An antibody Fv against a MoaD/ThiS family protein

An arginine on a loop just past a short helix was the most distinctive residue of this site on a MoaD/ThiS family protein from Chloroflexota, with acidic side chains from two antibody loops reaching toward it. All structures and binding effects described here were predicted by computation, and none was measured.

Target sequence, possibly one domain of the protein: MRPLMSITVEAGGSLKARIVPHLTLKDVPTVGQAIERLRLPPDVALIMLVNGRIAHWTTELQDGDVLQLLPTIGGGAISITTAR

Starting Fv: VH: DVQLQESGPSLVKPSQTLSLTCSVTGDYITDDQWSWIRKFPGNRLEYMGYVTYDNPPVYNPSLKSRISITRDTSKNQYYLDLNSVTTEDTATYYCANRYVEYWGQGTLVTVSA VL: DIVLTQSPATLSVTPGNSVSLSCRASQSVESFLHWYQQKSHESPRLLIKYASYLESGIPSRFRGRGRGTRFRLSINSVETEDFGMYFCQQDFPLILTFGGGTKLEIK

Here is the predicted structure of the unmutated complex.
Amino acid sequence: MRPLMSITVEAGGSLKARIVPHLTLKDVPTVGQAIERLRLPPDVALIMLVNGRIAHWTTELQDGDVLQLLPTIGGGAISITTAR
Amino acid sequence: DVQLQESGPSLVKPSQTLSLTCSVTGDYITDDQWSWIRKFPGNRLEYMGYVTYDNPPVYNPSLKSRISITRDTSKNQYYLDLNSVTTEDTATYYCANRYVEYWGQGTLVTVSA
Amino acid sequence: DIVLTQSPATLSVTPGNSVSLSCRASQSVESFLHWYQQKSHESPRLLIKYASYLESGIPSRFRGRGRGTRFRLSINSVETEDFGMYFCQQDFPLILTFGGGTKLEIK
Repeated sequence: MRPLMSITVEAGGSLKARIVPHLTLKDVPTVGQAIERLRLPPDVALIMLVNGRIAHWTTELQDGDVLQLLPTIGGGAISITTAR
Repeated sequence: DVQLQESGPSLVKPSQTLSLTCSVTGDYITDDQWSWIRKFPGNRLEYMGYVTYDNPPVYNPSLKSRISITRDTSKNQYYLDLNSVTTEDTATYYCANRYVEYWGQGTLVTVSA
Repeated sequence: DIVLTQSPATLSVTPGNSVSLSCRASQSVESFLHWYQQKSHESPRLLIKYASYLESGIPSRFRGRGRGTRFRLSINSVETEDFGMYFCQQDFPLILTFGGGTKLEIK
């Protein structure tokens, strides 16, 4: 069994209703893989940050990273269905 | 490819602890969150709670003082302990991932003197 | 707890006819509402996620719609394999709840 990397997810807005504070995810090499484990609706629009920096679906994650997810209103966010 | 299998006693006496095991194959238990669900006679389903890897478990408030969900990553198993059972705890118990995408076969547990 | 109320409790239908099942939530669950089928002696099976997204391998005669507090599951041209229990389930708060179910039976 290979060593497990670990990240922390910090959800904002309405996502706090279903994502515990400081959620730990293991063995998630990309932002997209982390989001898929959260089973969010395909049409939710998110701002995604890794360690405070804007991230994308394909952004690689390292041990100790903090992934922030902020649901948004309006057209400035990227839907997870169409995440680029 | 993910398979879940419940195991444990089918008969438990009132006031005892109901203890069940879920064995997971086709996934590592560290890669998801894992739950227990039960179905009472009369088809009512109740979500009992779930466990994550490093966060505290989340329990249904109606069971909070009686329920414990734990895991053993080396065995790829997780467990249900339900204390102080009564005949009202008679149900079919299912393991499932937290998001209820995969269900075990279910195991009937009868609580009877 | 968010209470999900399913109606009708029992729905009798002749194969080939279409049906619609209702699920109402006591407060908004946005689109975090899912549908399951359970046939006799089987475990429940996920049919539809997020109110309207058909799970892989589920026939296209199943269709879901709704948002907020009112949801429906439709089955066009019911087949004999469709008889059984249907449950809605919400996962908006941290603890999920299920509806009481609708039994779909042959008329």

Heavy and light chain residues carry the prefixes H: and L:, and target residues have none. Numbering runs sequentially along each chain and follows no antibody scheme.

That arginine, R39, began in salt bridges with H:D32 and H:E101. Target R18 paired with L:D91, L:L94 lay along A17 to V20, and L:Y50 covered L40 to P42. CDR-H2 met the stretch from V20 to K26. Each variant was built on and compared with the working design, the best one up to that point.

H:D31Y, in CDR-H1, made predicted binding stronger. The aspartate had formed a salt bridge with R37 but also sat close to the like charge of D27. Tyrosine hydrogen-bonded to D27 and rested against both residues. Replacing a repulsion with a neutral hydrogen-bond donor probably repaid the lost salt bridge. This became the working design.

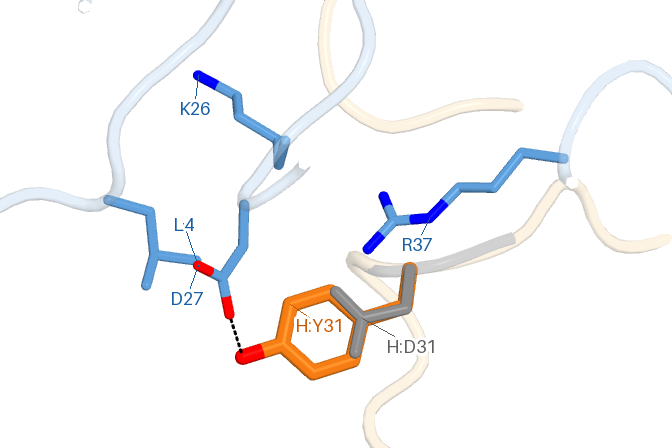
H:D31Y near L4, K26, D27 and R37, with the old side chain gray, the new one orange and target residues blue. Only one of the repeated predictions is pictured each time, with dashes for its possible hydrogen bonds; a bond that most other predictions lack is treated as absent in the text.

L:Y53R, in CDR-L2, was predicted to bind worse. Arginine kept the tyrosine's contact with P42 and added a salt bridge to D43, but neighboring L:Y50 lost its packing against L40 and P42, and H:Y31 came away from R37. An exposed ion pair may have been poor compensation for aromatic rings against this proline-rich loop.

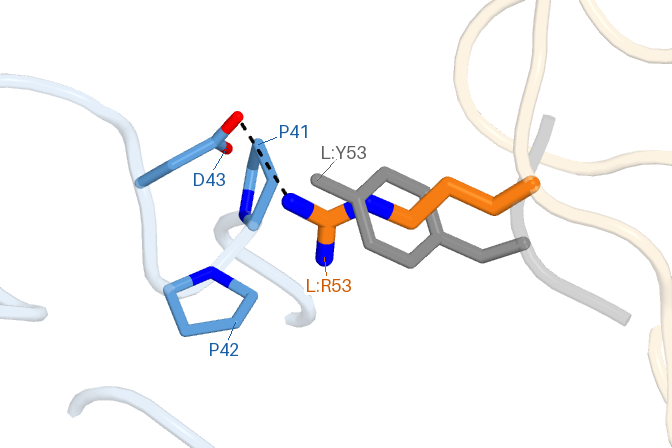
L:Y53R beside P41, P42 and D43.

H:N97Y + L:P93F + L:L94W was predicted to be severely damaging. H:N97 and L:P93 had only grazed R39 and A17, whereas L:L94 had fitted along A17 to V20 with a backbone hydrogen bond to A17. The variant could not be placed reliably on the target. Three larger aromatics may have crowded the interface, though none could be blamed individually.

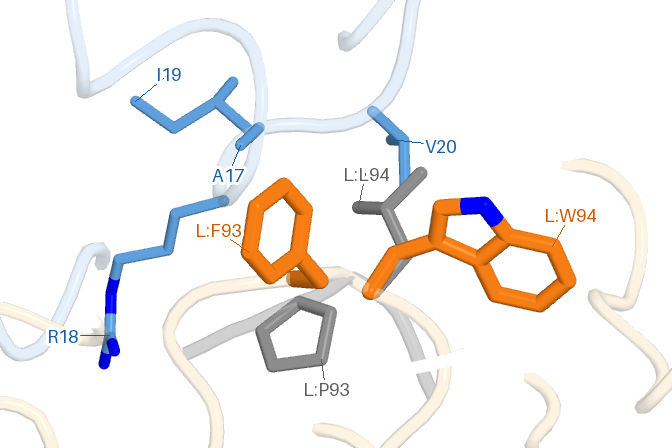
L:L94W and L:P93F with A17, R18, I19 and V20.

H:Y31I + L:Y53R underperformed in silico. Isoleucine, lacking a hydroxyl, gave up the tyrosine's bond to D27 and its packing, leaving a backbone hydrogen bond to R37. L:R53 touched P42, L:Y50 again lost L40 and P42, and L:K49 sat near the like charge of R39. Since L:Y53R had been unfavorable alone, the isoleucine's share was uncertain.

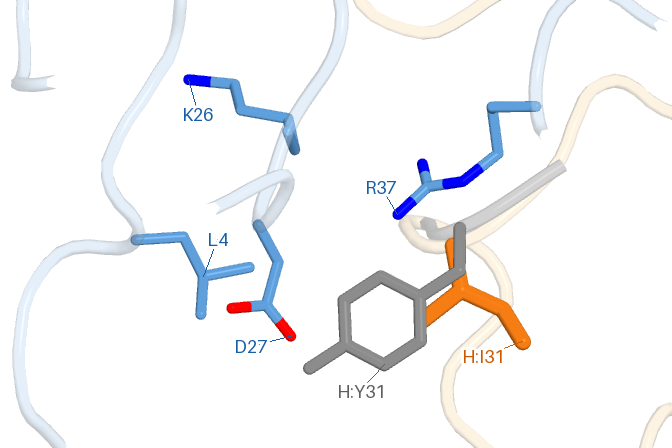
H:Y31I near L4, K26, D27 and R37.

With H:T30I + H:N97H + L:Y53S, predicted binding was much weaker. Two marginal heavy chain positions became engaged, isoleucine against target L4 and histidine hydrogen-bonding to R39. However, the small serine lost P42, as did L:Y50, and H:Y99 left L38. Uncovering the proline loop plausibly cost more than the new contacts supplied.

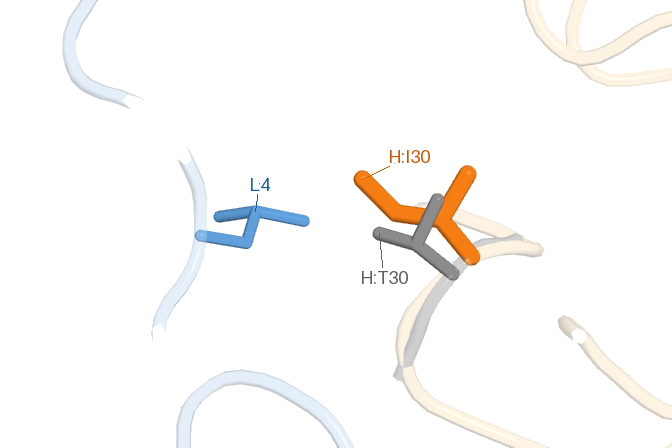
H:T30I beside target L4.

H:R98E, in CDR-H3, was predicted to bind far worse. The arginine had been close to the like charge of R18, so a charge reversal looked reasonable on paper, yet no dependable complex emerged. R18 already had an acidic partner in L:D91, and a second acid nearby may have disturbed that arrangement or the loop itself.

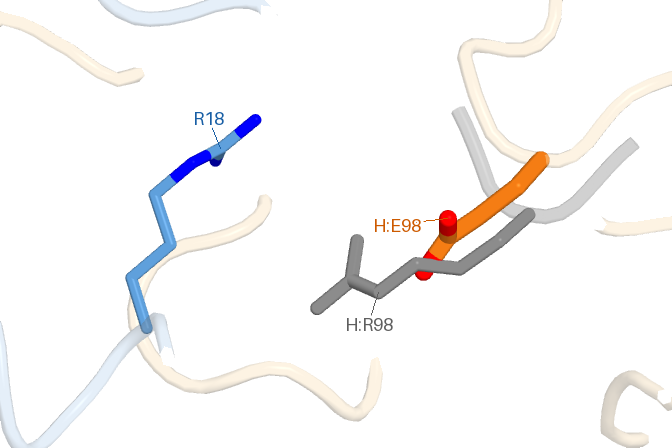
H:R98E beside R18.

H:E101D, also in CDR-H3, underperformed badly in silico. Glutamate had both paired with R39 and lain against it. Aspartate, one methylene shorter, kept the salt bridge but lost the packing, while H:Y31 gained a backbone hydrogen bond to R37. The result suggested that reach mattered here as well as charge.

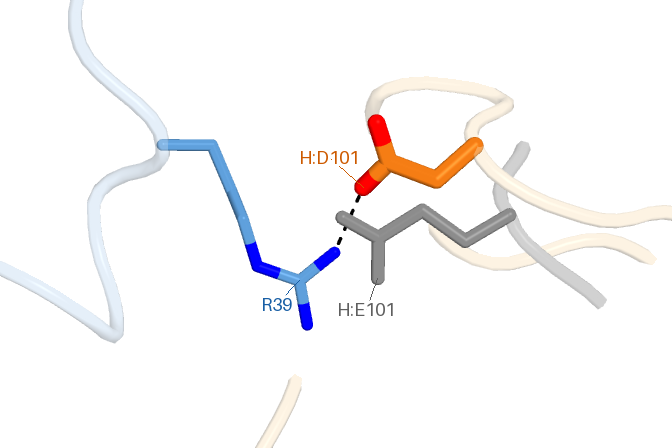
H:E101D beside R39.

For H:D54I + H:Y99N, predicted binding fell sharply. H:D54 in CDR-H2 had touched T24 and formed a salt bridge with K26, and H:Y99 in CDR-H3 had lain against L38 and R39. The variant had no trustworthy binding position. Losing the ring beside R39 was a plausible cause, but the two mutations were not separated.

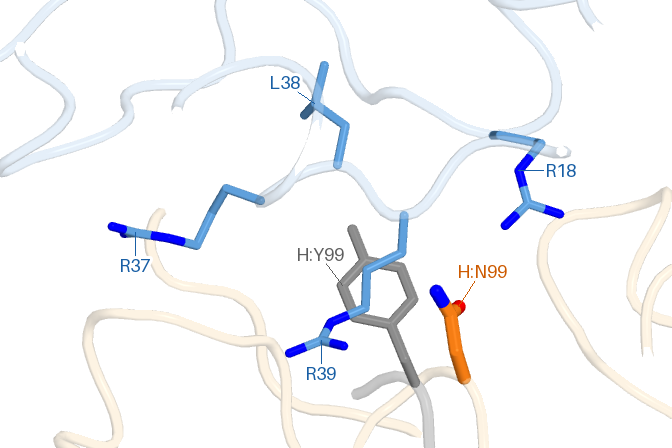
H:Y99N with R18, R37, L38 and R39.

H:D54F + L:Y53H + L:P93E was predicted to be damaging. Phenylalanine exchanged the K26 salt bridge for packing against T24 and K26. Histidine still met P42, and the glutamate, like the proline before it, stayed peripheral, forming no ion pair with R18. The light chain gained contacts with L40 while H:Y31 lost its packing against R37, a mixed picture with no clear cause.

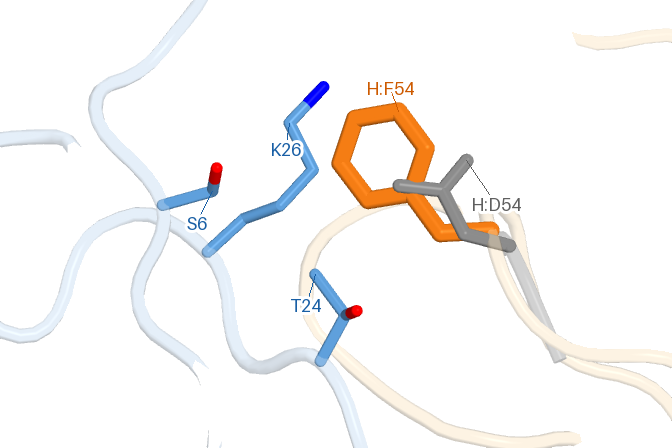
H:D54F near S6, T24 and K26.

H:T30S + H:T52P outperformed the working design in silico. In CDR-H1, serine only brushed K26 and R37, much as threonine had. In CDR-H2, proline came just within reach of L23, where threonine had made no lasting contact. These contacts did not explain the gain, although proline might have stiffened the loop in a useful shape. Both mutations were carried forward.

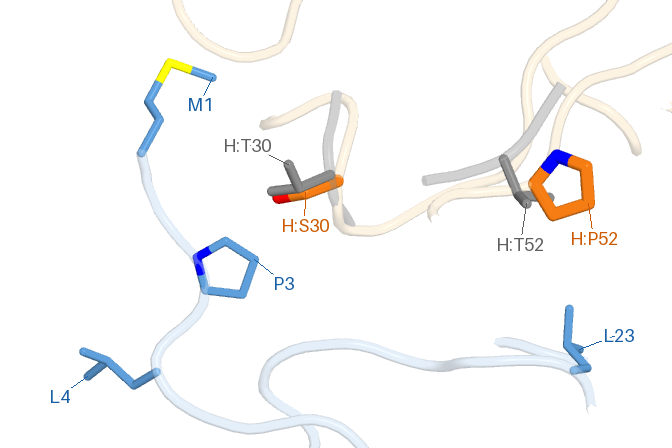
H:T30S and H:T52P with target M1, P3, L4 and L23.

H:Y53R + H:Y102A was predicted to be strongly damaging. H:Y53 had rested on K26. The arginine bonded to that residue's backbone and paired with D27, but also pressed against positively charged R37, and H:Y31 lost its hold on D27 and R37. The arginine seemed to compete with H:Y31 for the same partners. Alanine removed only a faint contact with R39, though an effect on CDR-H3 shape remained possible.

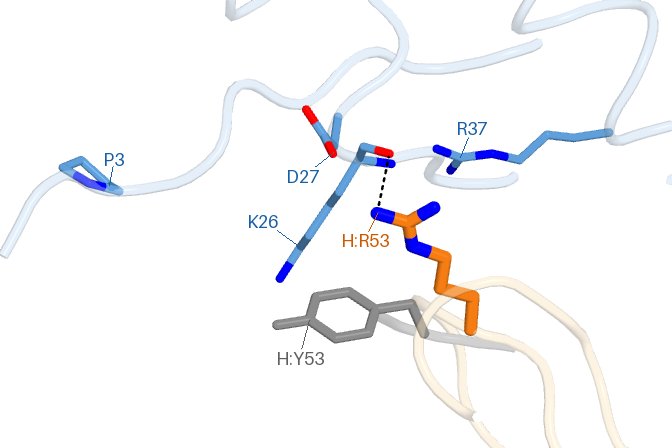
H:Y53R near P3, K26, D27 and R37.

H:D54M + L:F92K + L:P93N was predicted to be advantageous. Methionine kept the T24 contact without the K26 salt bridge. In CDR-L3, lysine gave up the phenylalanine's packing against A17, and asparagine remained marginal. The gains lay elsewhere: H:Y53 reached T24, H:Y99 settled against R18, L:F32 met L40, and H:R98 no longer sat close to the charge of R18. Better seating of these neighbors may have explained the result, with no single mutation creditable. All three entered the working design.

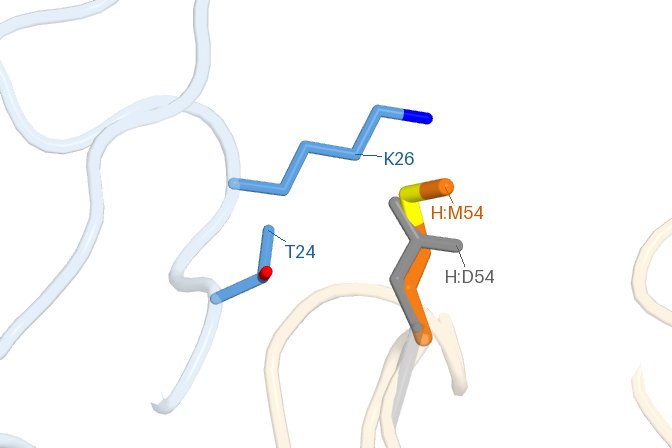
H:D54M beside T24 and K26.

L:Y50S + L:L94F made predicted binding far weaker. L:Y50 had spanned R39 to P42 and hydrogen-bonded to the backbone of R39 and L40, whereas serine touched only P41. Phenylalanine preserved the leucine's contacts and added K16. Losing the tyrosine was therefore the likelier cause, and new bonds from L:S31 and L:R67 to D43 did not make up the deficit.

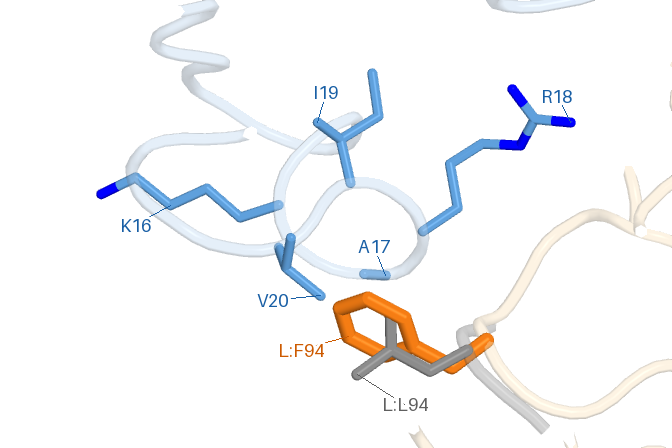
L:L94F along K16, A17, R18, I19 and V20.

H:M54D + L:Y53R + L:N93P was predicted to bind much worse. Aspartate restored the K26 salt bridge and proline stayed peripheral, but L:R53 had little of the tyrosine's contact with P42. H:Y31 lost its bond to D27, H:Y53 left K26, H:Y99 left R18, and L:K49 again approached R39. Because the two reversions came with a mutation already unfavorable alone, their own cost could not be judged.

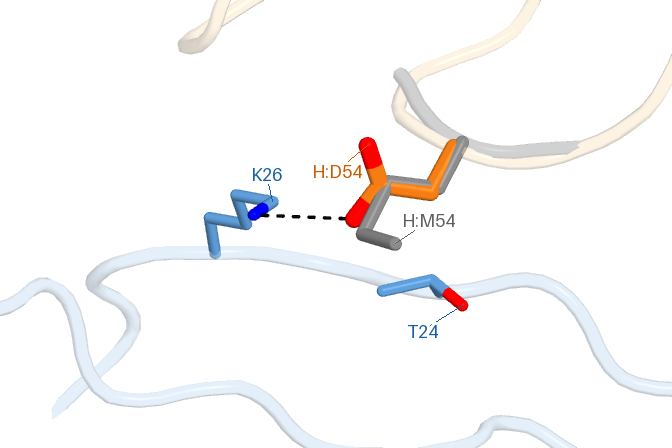
H:M54D beside T24 and K26.

H:Y53A + H:N55L + L:L94V underperformed by a wide margin in silico. H:Y53 had covered T24 and K26, H:N55 had touched V20 and L23 while bonding to the backbone of H22 and T24, and L:L94 had lined A17 to V20. No convincing complex was obtained. Leucine cannot make an amide's side-chain hydrogen bonds and the other two replacements were smaller, so several anchors probably weakened together.

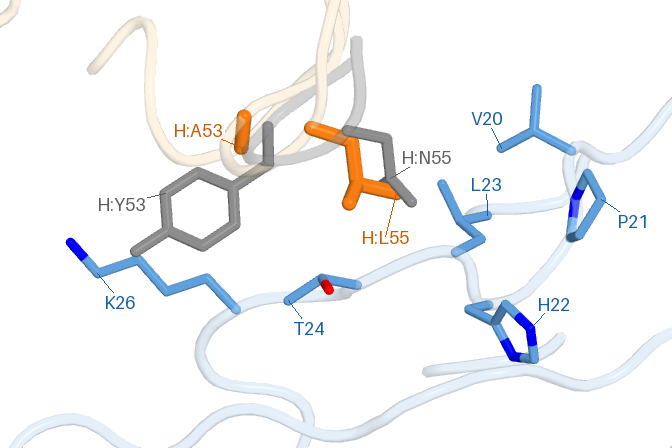
H:N55L and H:Y53A, with the variant laid onto the earlier design's pose, near target V20, P21, H22, L23, T24 and K26.

With H:Q33F + H:R98I + H:E101V, predicted binding was considerably weaker. H:Q33 had been marginal, but H:R98 had bonded to the R18 backbone and H:E101 had paired with R39. The Fv shifted, placing phenylalanine against I47 and L49, isoleucine against I47 and I54, and valine against G75. Swapping polar anchors for hydrophobic side chains apparently drew it toward a greasier but less favorable surface.

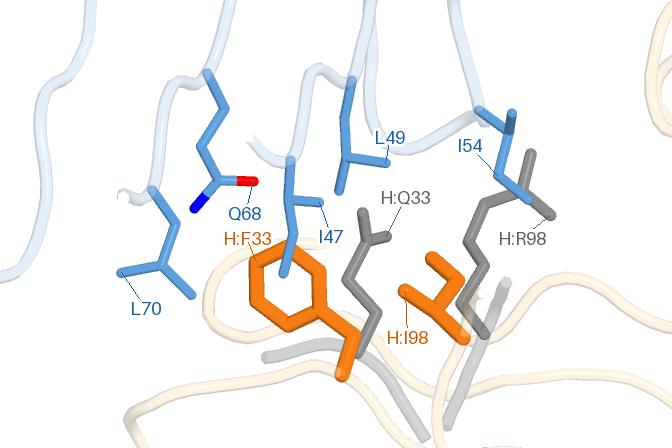
H:Q33F and H:R98I, with the old binder laid onto the new pose, near target I47, L49, I54, Q68 and L70.

H:R98Y was predicted to be highly damaging. Tyrosine lost the arginine's hydrogen bond to the R18 backbone and hardly reached that residue. Packing also disappeared between H:Y99 and R18, H:E101 and R39, and L:F32 and L40, despite new bonds to the P21 and R37 backbones. Together with H:R98E, this suggested that the arginine helped organize the center of the interface.

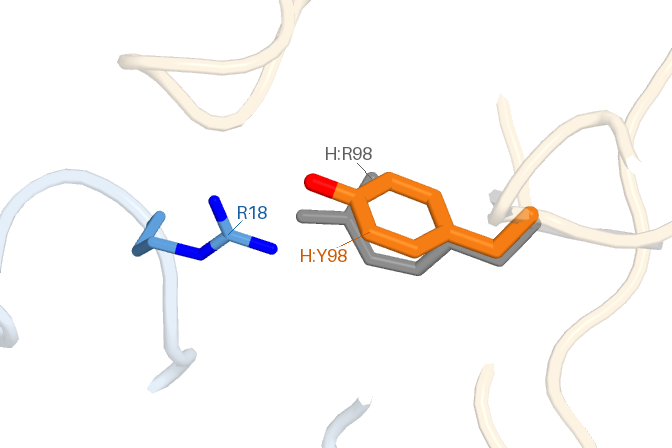
H:R98Y beside R18.

H:S30Q + H:D32R + L:L94F was predicted to bind far worse. Glutamine stayed as peripheral as serine, and phenylalanine reproduced the leucine's contacts. H:D32R, however, broke the salt bridge with R39 and put a positive charge near R37, while H:Y31 lost its bond to D27 and H:Y99 left R18. The charge reversal was the most plausible cause, although L:L94F was never tested alone.

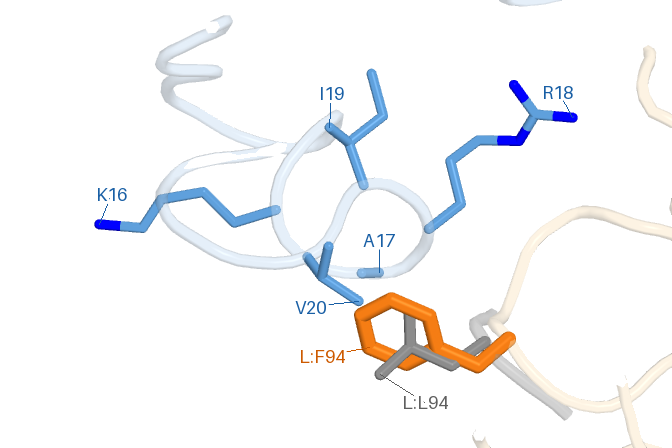
L:L94F with K16, A17, R18, I19 and V20.

The best design overall carried H:T30S + H:D31Y + H:T52P + H:D54M + L:F92K + L:P93N. Its predicted binding was much stronger than that of the starting Fv, and its interface was modelled with confidence.

Final Fv: VH: DVQLQESGPSLVKPSQTLSLTCSVTGDYISYDQWSWIRKFPGNRLEYMGYVPYMNPPVYNPSLKSRISITRDTSKNQYYLDLNSVTTEDTATYYCANRYVEYWGQGTLVTVSA VL: DIVLTQSPATLSVTPGNSVSLSCRASQSVESFLHWYQQKSHESPRLLIKYASYLESGIPSRFRGRGRGTRFRLSINSVETEDFGMYFCQQDKNLILTFGGGTKLEIK

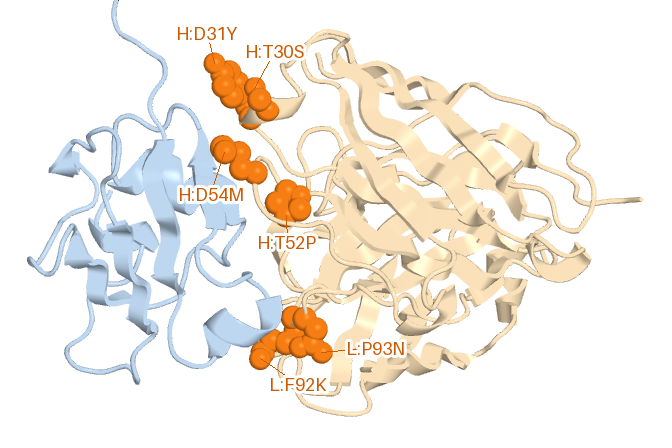
The whole final complex, with the target pale blue, the binder pale orange and side chains that differ from the start as orange spheres.

The predictions favored a binder that surrounded the target's R18 and R39 with both acids and aromatic rings. For R39, that meant an acid at H:32 and the full length of glutamate at H:101. For R18, it meant aspartate at L:91 and arginine at H:98 bonding to the backbone. H:Y99 lay against both arginines, and L:F32 linked R18 to the proline loop. That loop suited tyrosines at L:50 and L:53, while the border between D27 and R37 suited tyrosine over aspartate at H:31.

Along A17 to K26, the favored design kept leucine at L:94, asparagine at H:55 for backbone hydrogen bonds, and tyrosine at H:53 with methionine at H:54 over T24. The K26 salt bridge appeared dispensable. Support for many of these choices came from contacts or combined mutations, so it was less direct than for H:31, H:98, H:101 and L:53.

The predictions argued against placing positive charge near R37, shortening H:E101, replacing H:R98, shrinking the interface tyrosines, or adding several bulky or hydrophobic residues to the CDR3 loops at once. They also disfavored trading established packing for a new salt bridge at the rim, such as one to D43.